Editing a minibinder against a TfoX family protein

The target was a TfoX family protein from Neisseriales, possibly a single domain of it. Its binding site spanned several strands and their adjoining loops, offering aromatic and other nonpolar side chains alongside charged ones.

Target sequence: MSRDNGFKEYILNDVLVHLGNIRARAMFSGYGIYWHDAFVALIAEGELYAKANADLKVKYSALGCHPFSYAKSDGKITEMNYMSVDEASLEDPRMIKARFEEALDVALQAPKKPSRKINKKPKLK

Starting binder, 81 residues: SRNLSEEERERREAILLPKVIEEAKKYGINNEKPIKILFEGEYKNGKFTAEQLQAIENLQEKLSAKQMDALWDILEKYAKQ

The two are predicted to dock like this:
């Protein structure tokens, strides 16, 4: 599949290089990013988006970031729980790590459906 | 991104998707509906959709990291056919 490997390699090798346990998987026309085996970010159309709950969306909208959106067939825009990552964060290892820690917290706090015996961690406030 | 003919979409659903589902079962992955959603993403413009992101998140709640990797390998294998 044709994908923009250049941006993915920039993200993995330059932006995220100091984070351990980062993996990218090709997904459709982009990439999903796992940190500590949780899906925390995606690369789509030349941008990096990090998982964000409602509070983080407010925080990052105030900084000029935008949500990952998808237009449905009826023309309505569906806003996903992922926010673009600002250029300052891409250039600062401490900022990008903090951004990914927020995304990881969101991913680990997501509601889970009842299931059989799977690995289950306690949820904290 | 690719737009496939109706005949090619039918082949992928009738012939390839059952093979994807059967291979996934070899790894203990029995979540047919989210597998179908992810497999269909390959021939629906190849972009992330809300439905596909939800399917990924639902699978991650139930599958190990090794199972997720195996599933992505299977999906990639059949996307080329």
């Amino acid at each position: 599949m044709s994908r923009d490997n250049g941006f993915k390699e920039y993200i993995l090798n330059d932006v995220l290089v100091h984070l351990g346990n980062i993996r990218a998987r090709a997904m459709f026309s982009g990439y999903g990013i796992y940190w500590h085996d949780a899906f925390v970010a995606l690369i789509a159309e030349g941008e990096l988006y990090a998982k964000a709950n409602a509070d983080l969306k407010v925080k990052y909208s105030a900084l000029g970031c935008h949500p990952f959106s998808y237009a449905k067939s009826d023309g309505k825009i569906t806003e996903m729980n992922y926010m673009s990552v600002d250029e300052a964060s891409l250039e600062d290892p401490r900022m990008i790590k903090a951004r990914f820690e927020e995304a990881l917290d969101v991913a680990l706090q997501a509601p889970k459906k009842p299931s059989r015996k799977i690995n289950k961690k306690p949820k904290l406030k | 991104s690719r737009n496939l003919s109706e005949e090619e979409r039918e082949r992928r659903e009738a012939i390839l998707l059952p093979k994807v589902i059967e291979e996934a079962k070899k790894y203990g992955i029995n979540n047919e509906k989210p597998i179908k959603i992810l497999f269909e993403g390959e021939y629906k413009n190849g972009k992330f959709t809300a439905e596909q992101l939800q399917a990924i998140e639902n699978l991650q709640e139930k599958l190990s990291a090794k199972q997720m990797d195996a599933l992505w390998d299977i999906l990639e294998k059949y996307a080329k056919q």

All structures and binding effects described here were inferred by computation, not observed. At the start, binder F48 and L53 lay against nonpolar target residues, including L42 and F68, while acidic residues on the binder's fourth helix paired with target R23 and R25. Each mutant was built on the current lead, the best design up to that point, and compared with it. Edits always refer to the binder.

1. Binder E42, in helix 2, only grazed target M1, R3 and F28, while the loop residue G46 hydrogen-bonded through its backbone to target S29. Consider E42Q with G46L, which was predicted to improve binding greatly and became the current lead. Q42 hydrogen-bonded to the backbone of target A26 and F28, and L46 kept the S29 bonds. Unlike glutamate, glutamine can donate hydrogen bonds to backbone carbonyls, a plausible benefit, though neither edit was tested alone.

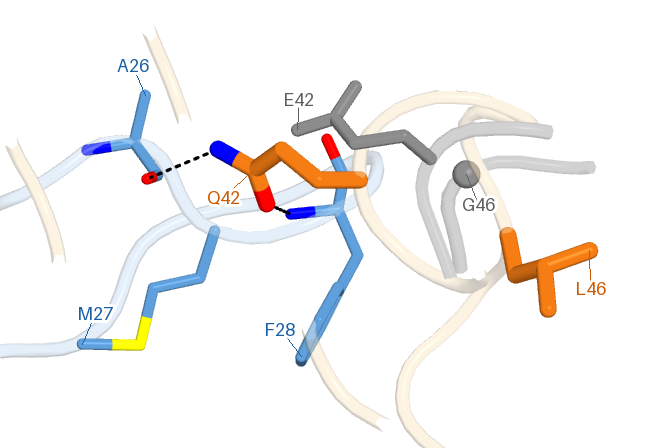
E42Q and G46L near target A26, M27 and F28 (blue), with the old binder laid onto the new pose, old side chains gray and new ones orange. Only one of the repeated predictions is pictured each time, with dashes for its possible hydrogen bonds; the description keeps to bonds found in a majority of the models.

2. I21R changed a helix 1 residue with no lasting target contact, and Q60N shortened a helix 3 residue that hydrogen-bonded to target Y34. The thing to know about this pair is that it left the modelled interaction about the same, so the lead stood. R21 also found no steady partner, and N60 only brushed target Y34 and F39. A new salt bridge between binder D69 and target R25 may have offset the lost bond.

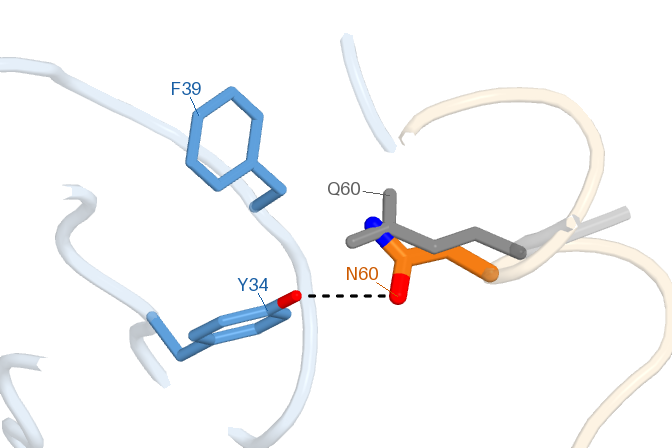
Q60N with target Y34 and F39.

3. Binder Y27 had no steady partner, whereas F48 nestled among target M27, F28, G30, Y31, L42 and F68. Y27L with F48N was evaluated, and the computed call was strongly unfavorable. N48 merely skimmed target Y70, the binder shifted, and its Q42 lost the bonds to the target backbone. A small polar amide probably could not replace the ring in this nonpolar patch, although Y27L may have contributed.

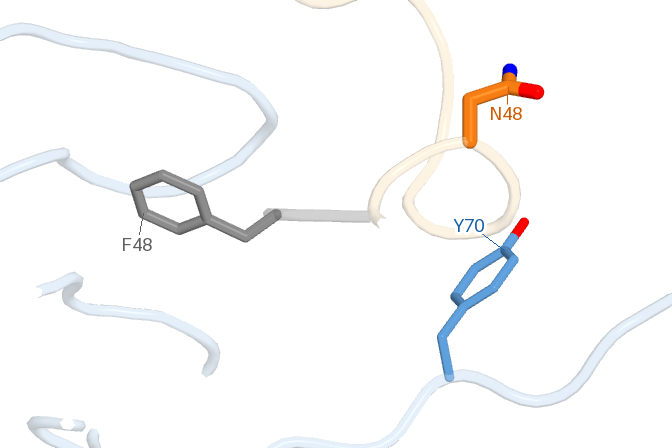
F48N with target Y70, the old binder laid onto the new pose.

4. Binder N45 rested on target S29 and binder Q52 on target F28, while A55 made no stable contact. For N45G, Q52R and A55T together, the model expected binding to rise, and this mutant became the current lead. G45 made only faint contact, R52 stayed on F28, and T55 remained unengaged. Binder D69 gained a salt bridge to target R25, but binder Q60 lost target Y34, so the contacts did not clearly explain the gain.

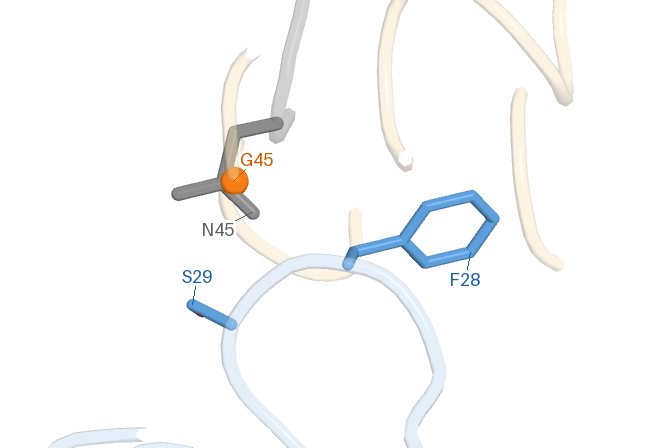
N45G with target F28 and S29.

5. Binder L46 held target S29 through its backbone, and binder R52 leaned on target F28. Consider L46H with R52W, which was predicted to worsen binding greatly. H46 lost the S29 bonds, W52 found no steady contact, and binder L38, I56 and W72 all came away from F28. Loosening the grip on this target loop was the likely cost, though either edit could have caused it.

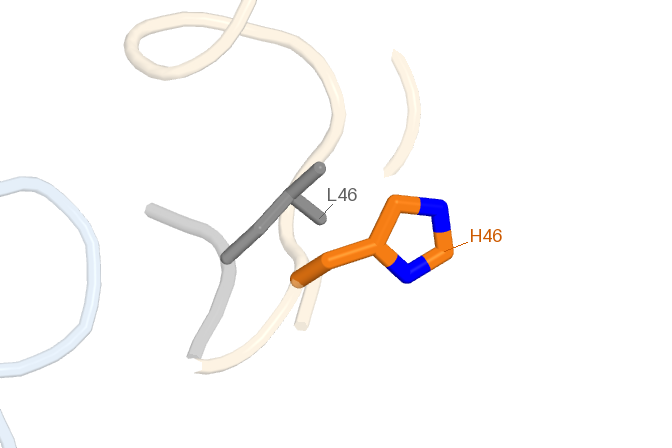
The binder edit L46H.

6. L53W enlarged a helix 3 side chain seated against target F39, L42, F68, M80 and Y82. The thing to know about this edit is that it sharply weakened the predicted interaction. W53 kept those partners except F68, but binder K47, F48 and A50 lost contact with target E45, Y31 and M80, respectively. The indole was probably too bulky to fit without disturbing its neighbors.

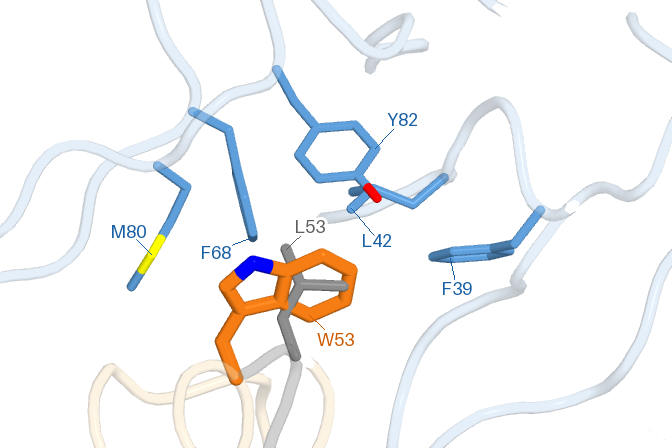
L53W with target F39, L42, F68, M80 and Y82.

7. Binder G41, in helix 2, lay just within reach of target F28. G41V was evaluated alone, and the prediction was strongly unfavorable. Valine pressed against F28, but binder L46 lost a hydrogen bond to target S29 and binder F48 left target Y31. Glycine probably provided clearance for the target loop, so adding one contact disrupted others.

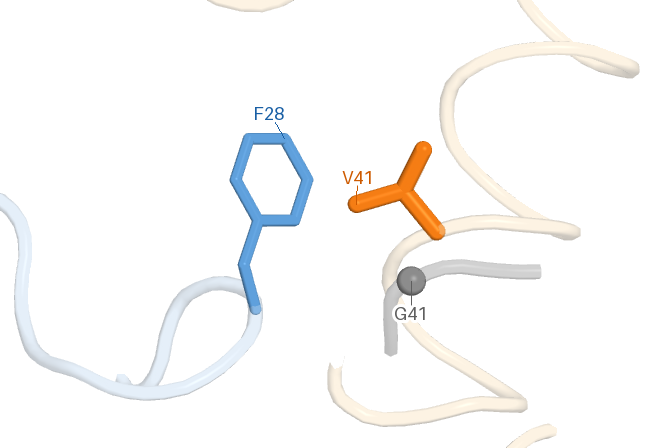
G41V with target F28.

8. Binder L46 bonded to target S29, while binder E61 only brushed target P111 and K113. For L46F with E61K, the model expected binding to hold, and the lead was unchanged. F46 preserved the S29 bonds, and K61 scarcely reached P111. The swaps were probably tolerated because position 46 bonded through its backbone and position 61 was peripheral.

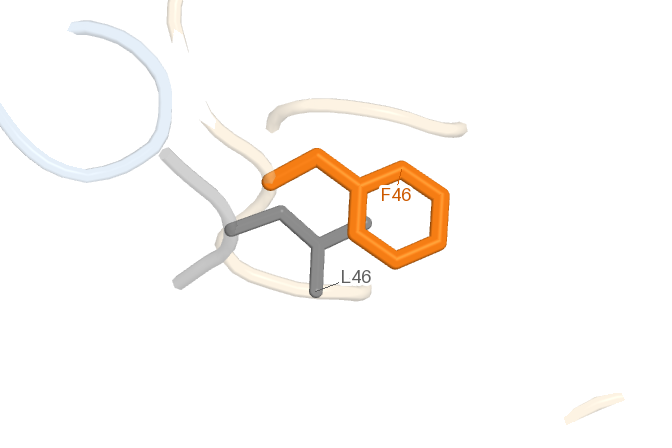
The binder edit L46F.

9. Binder T49 lightly touched target F68 and Y70, and binder E51 grazed that same tyrosine. Consider T49V with E51M, which made computed binding far worse. V49 settled against both rings and M51 had no steady partner, but the binder moved and its Q42 lost the bonds to target A26 and F28. Closer local packing apparently could not repay that loss.

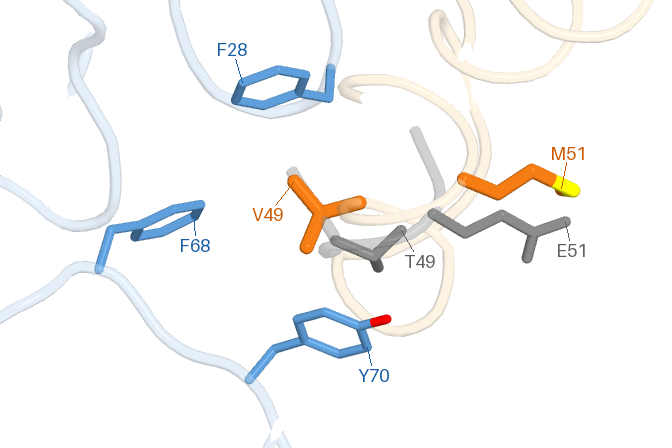
T49V and E51M with target F28, F68 and Y70.

10. F48N again removed the ring from its nonpolar patch, now alongside D69E, which lengthened an acid paired with target R23 and R25. The thing to know about this mutant is that it greatly weakened the modelled interaction. N48 had no lasting contact, E69 kept only R25, and the binder shifted, losing bonds to the target backbone. The resemblance to mutant 3 pointed to F48N, without isolating it.

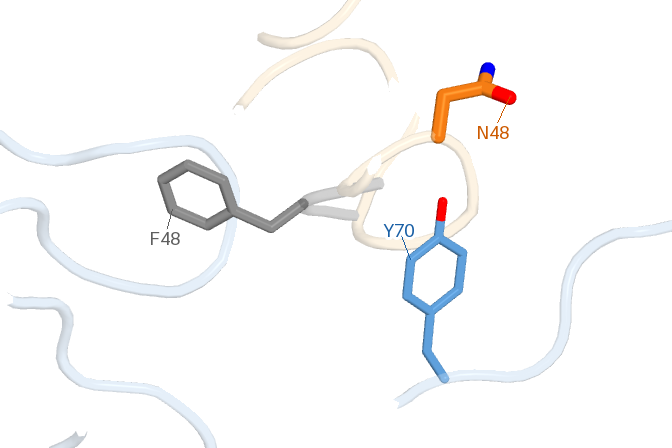
F48N with target Y70, the old binder overlaid on the new pose.

11. Binder A50 touched target Y70, T78 and M80, binder L53 filled its nonpolar seat, and binder Q60 rested on target F39. The combination of A50L, L53I and Q60M was evaluated, and the computed call was neutral, so none was kept. L50 reached T78 and M80, M60 stayed on F39, and I53 retained target F68, M80 and Y82. These nonpolar replacements seemingly preserved enough packing.

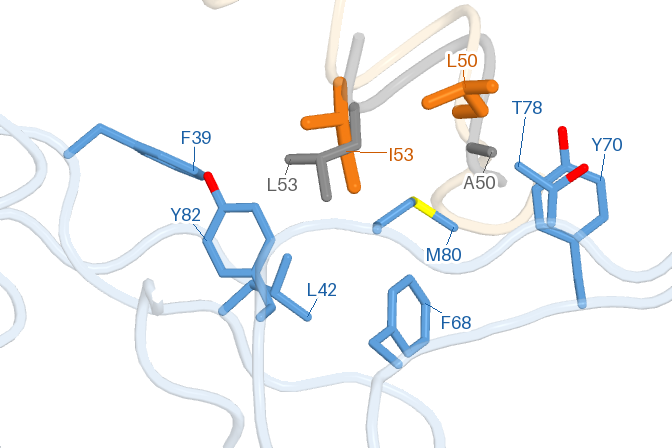
L53I and A50L with target F39, L42, F68, Y70, T78, M80 and Y82.

12. Binder Q42 hydrogen-bonded to the backbone of target A26 and F28 and lay against target M27. For Q42F, the model expected binding to fall. The ring covered the same residues but could not make the hydrogen bonds. This single edit suggested that the exposed target backbone was better served by a polar partner than by more nonpolar surface.

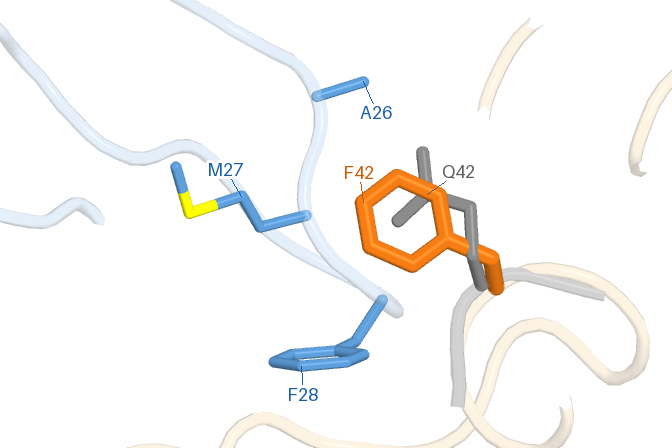
Q42F with target A26, M27 and F28.

13. In the current lead, binder Q60 touched target F39 but had no bond to target Y34. Consider Q60N on its own, which improved predicted binding and was carried forward. N60 and binder W72 both hydrogen-bonded to Y34, and binder E76 reached the backbone of target A26. The shorter amide seemed to fit this setting better than that of mutant 2, where it had accompanied I21R on an earlier lead.

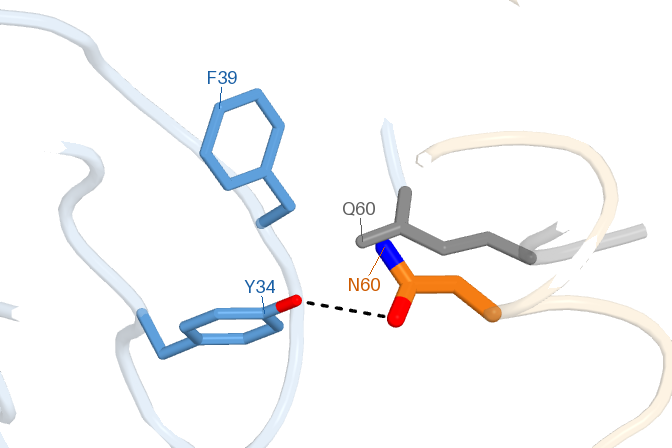
Q60N with target Y34 and F39.

14. G41P, A50F and W72Y came together. Binder G41 had grazed target F28, A50 had grazed target T78 and M80, and W72 had engaged target M27, F28 and Y34. The thing to know about this trio is that it severely weakened the predicted interaction. F50 gained packing and Y72 kept a bond to Y34, but P41 made no steady contact and binder Q42 lost its bond to target A26. Proline may have distorted helix 2, though the edits could not be separated.

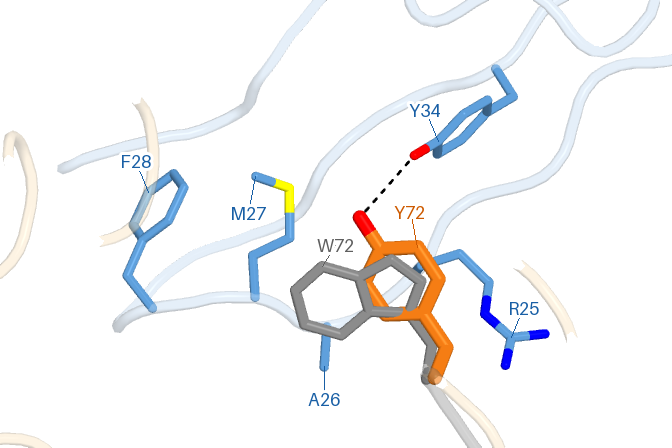
W72Y with target R25, A26, M27, F28 and Y34.

15. Binder L38 lay against target F28, and binder L46 bonded to target S29. L38F with L46M was evaluated, and the modelled effect on binding was unfavorable. F38 still met F28, but M46 kept only the backbone-to-backbone bond, and binder F48 and W72 lost target Y31 and F28, respectively. The fit around the target loop had probably loosened.

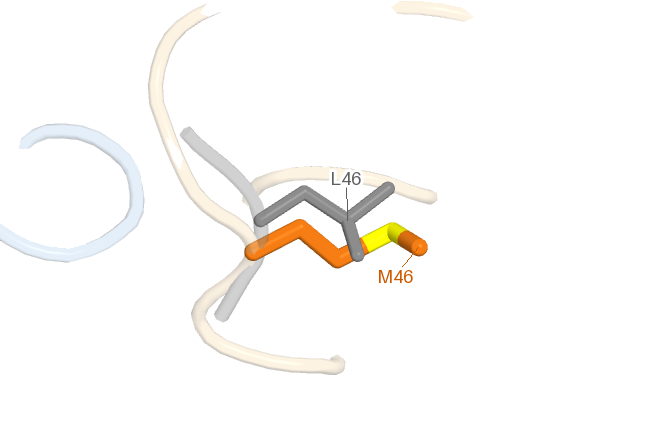
The binder edit L46M.

16. Binder L46 held target S29, and binder D73 formed a salt bridge with target R25. For L46I with D73N, the model expected binding to decline. I46 retained only the bond to the S29 backbone, N73 made a hydrogen bond to R25, and binder N60 lost its bond to target Y34. Either the missing charge or isoleucine's branching near the loop backbone could have been responsible.

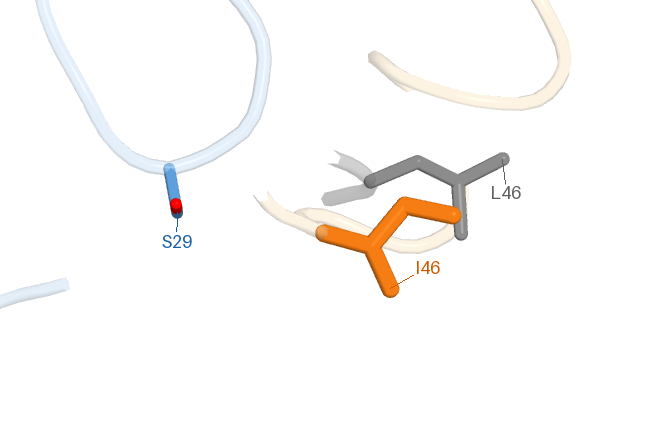
L46I with target S29.

17. The binder loop residue K47 paired with target E45, and A50, at the start of helix 3, lightly touched target T78 and M80. Consider K47P with A50P, which was predicted to improve binding and became the current lead. P47 gave up the salt bridge, while P50 sat against target Y70, T78 and M80. Proline often suits loops and the first turn of a helix, so stiffening may have helped along with packing.

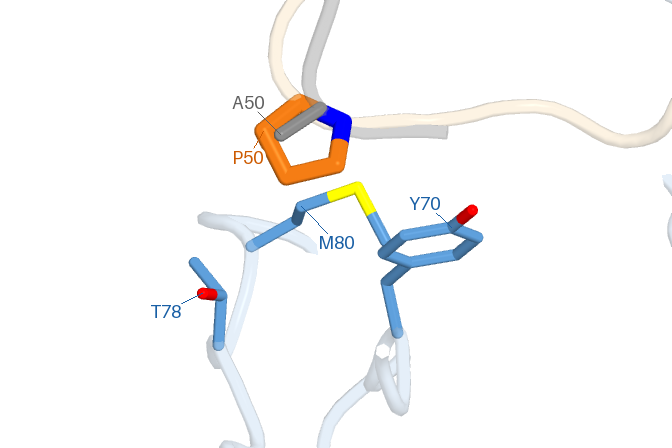
A50P with target Y70, T78 and M80.

18. G45N restored the starting residue where glycine had skimmed target M1, F28 and S29. The thing to know about this reversal is that it left the predicted interaction essentially alone, so the lead kept glycine. N45 rested on S29 again with no evident benefit, hinting that the gain in mutant 4 owed more to its other edits.

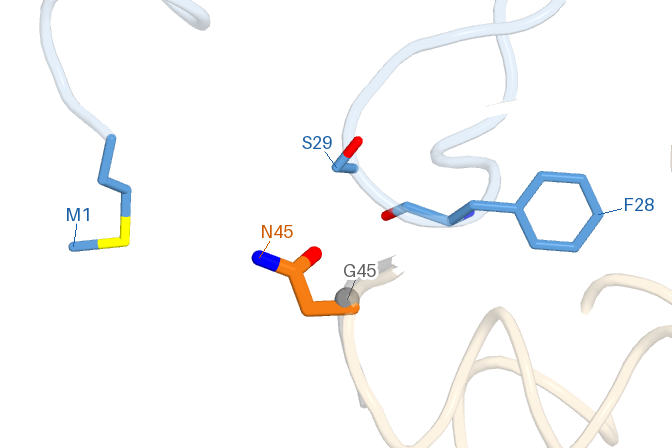
G45N with target M1, F28 and S29.

The best design overall was mutant 17, carrying E42Q, N45G, G46L, K47P, A50P, Q52R, A55T and Q60N. It was predicted to bind far better than the start, and its interface was modelled with confidence.

Final sequence: SRNLSEEERERREAILLPKVIEEAKKYGINNEKPIKILFEGQYKGLPFTPERLQTIENLNEKLSAKQMDALWDILEKYAKQ

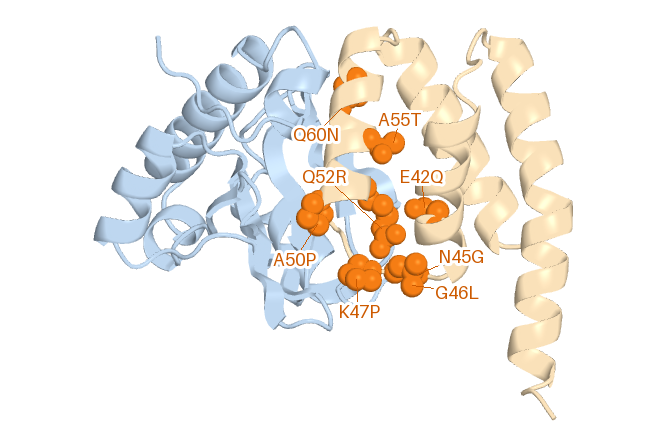
The whole final complex, with the target pale blue, the binder pale orange and side chains that differ from the start as orange spheres.

The predictions favored a close fit around target A26 through Y31. On the binder, that meant a glutamine at 42 to bond with the target backbone, a residue at 46 that preserved the bonds to target S29, as leucine and phenylalanine did, and glycine at 41 to leave room. Binder L38, R52, I56 and W72 surrounded target F28. The broadest nonpolar contacts came from an aromatic ring at binder position 48 and a medium aliphatic side chain at 53, with prolines at 47 and 50 favored as a pair.

Elsewhere, the models favored binder N60 and W72 as hydrogen-bond partners for target Y34, and the best design kept acids at 57, 69, 73 and 76 opposite target K51, R23 and R25. They argued against valine at binder position 41, phenylalanine at 42, tryptophan at 53 and, from combined edits only, a small polar residue at 48. Extra packing was not predicted to pay when it cost hydrogen bonds to target A26, F28 or S29.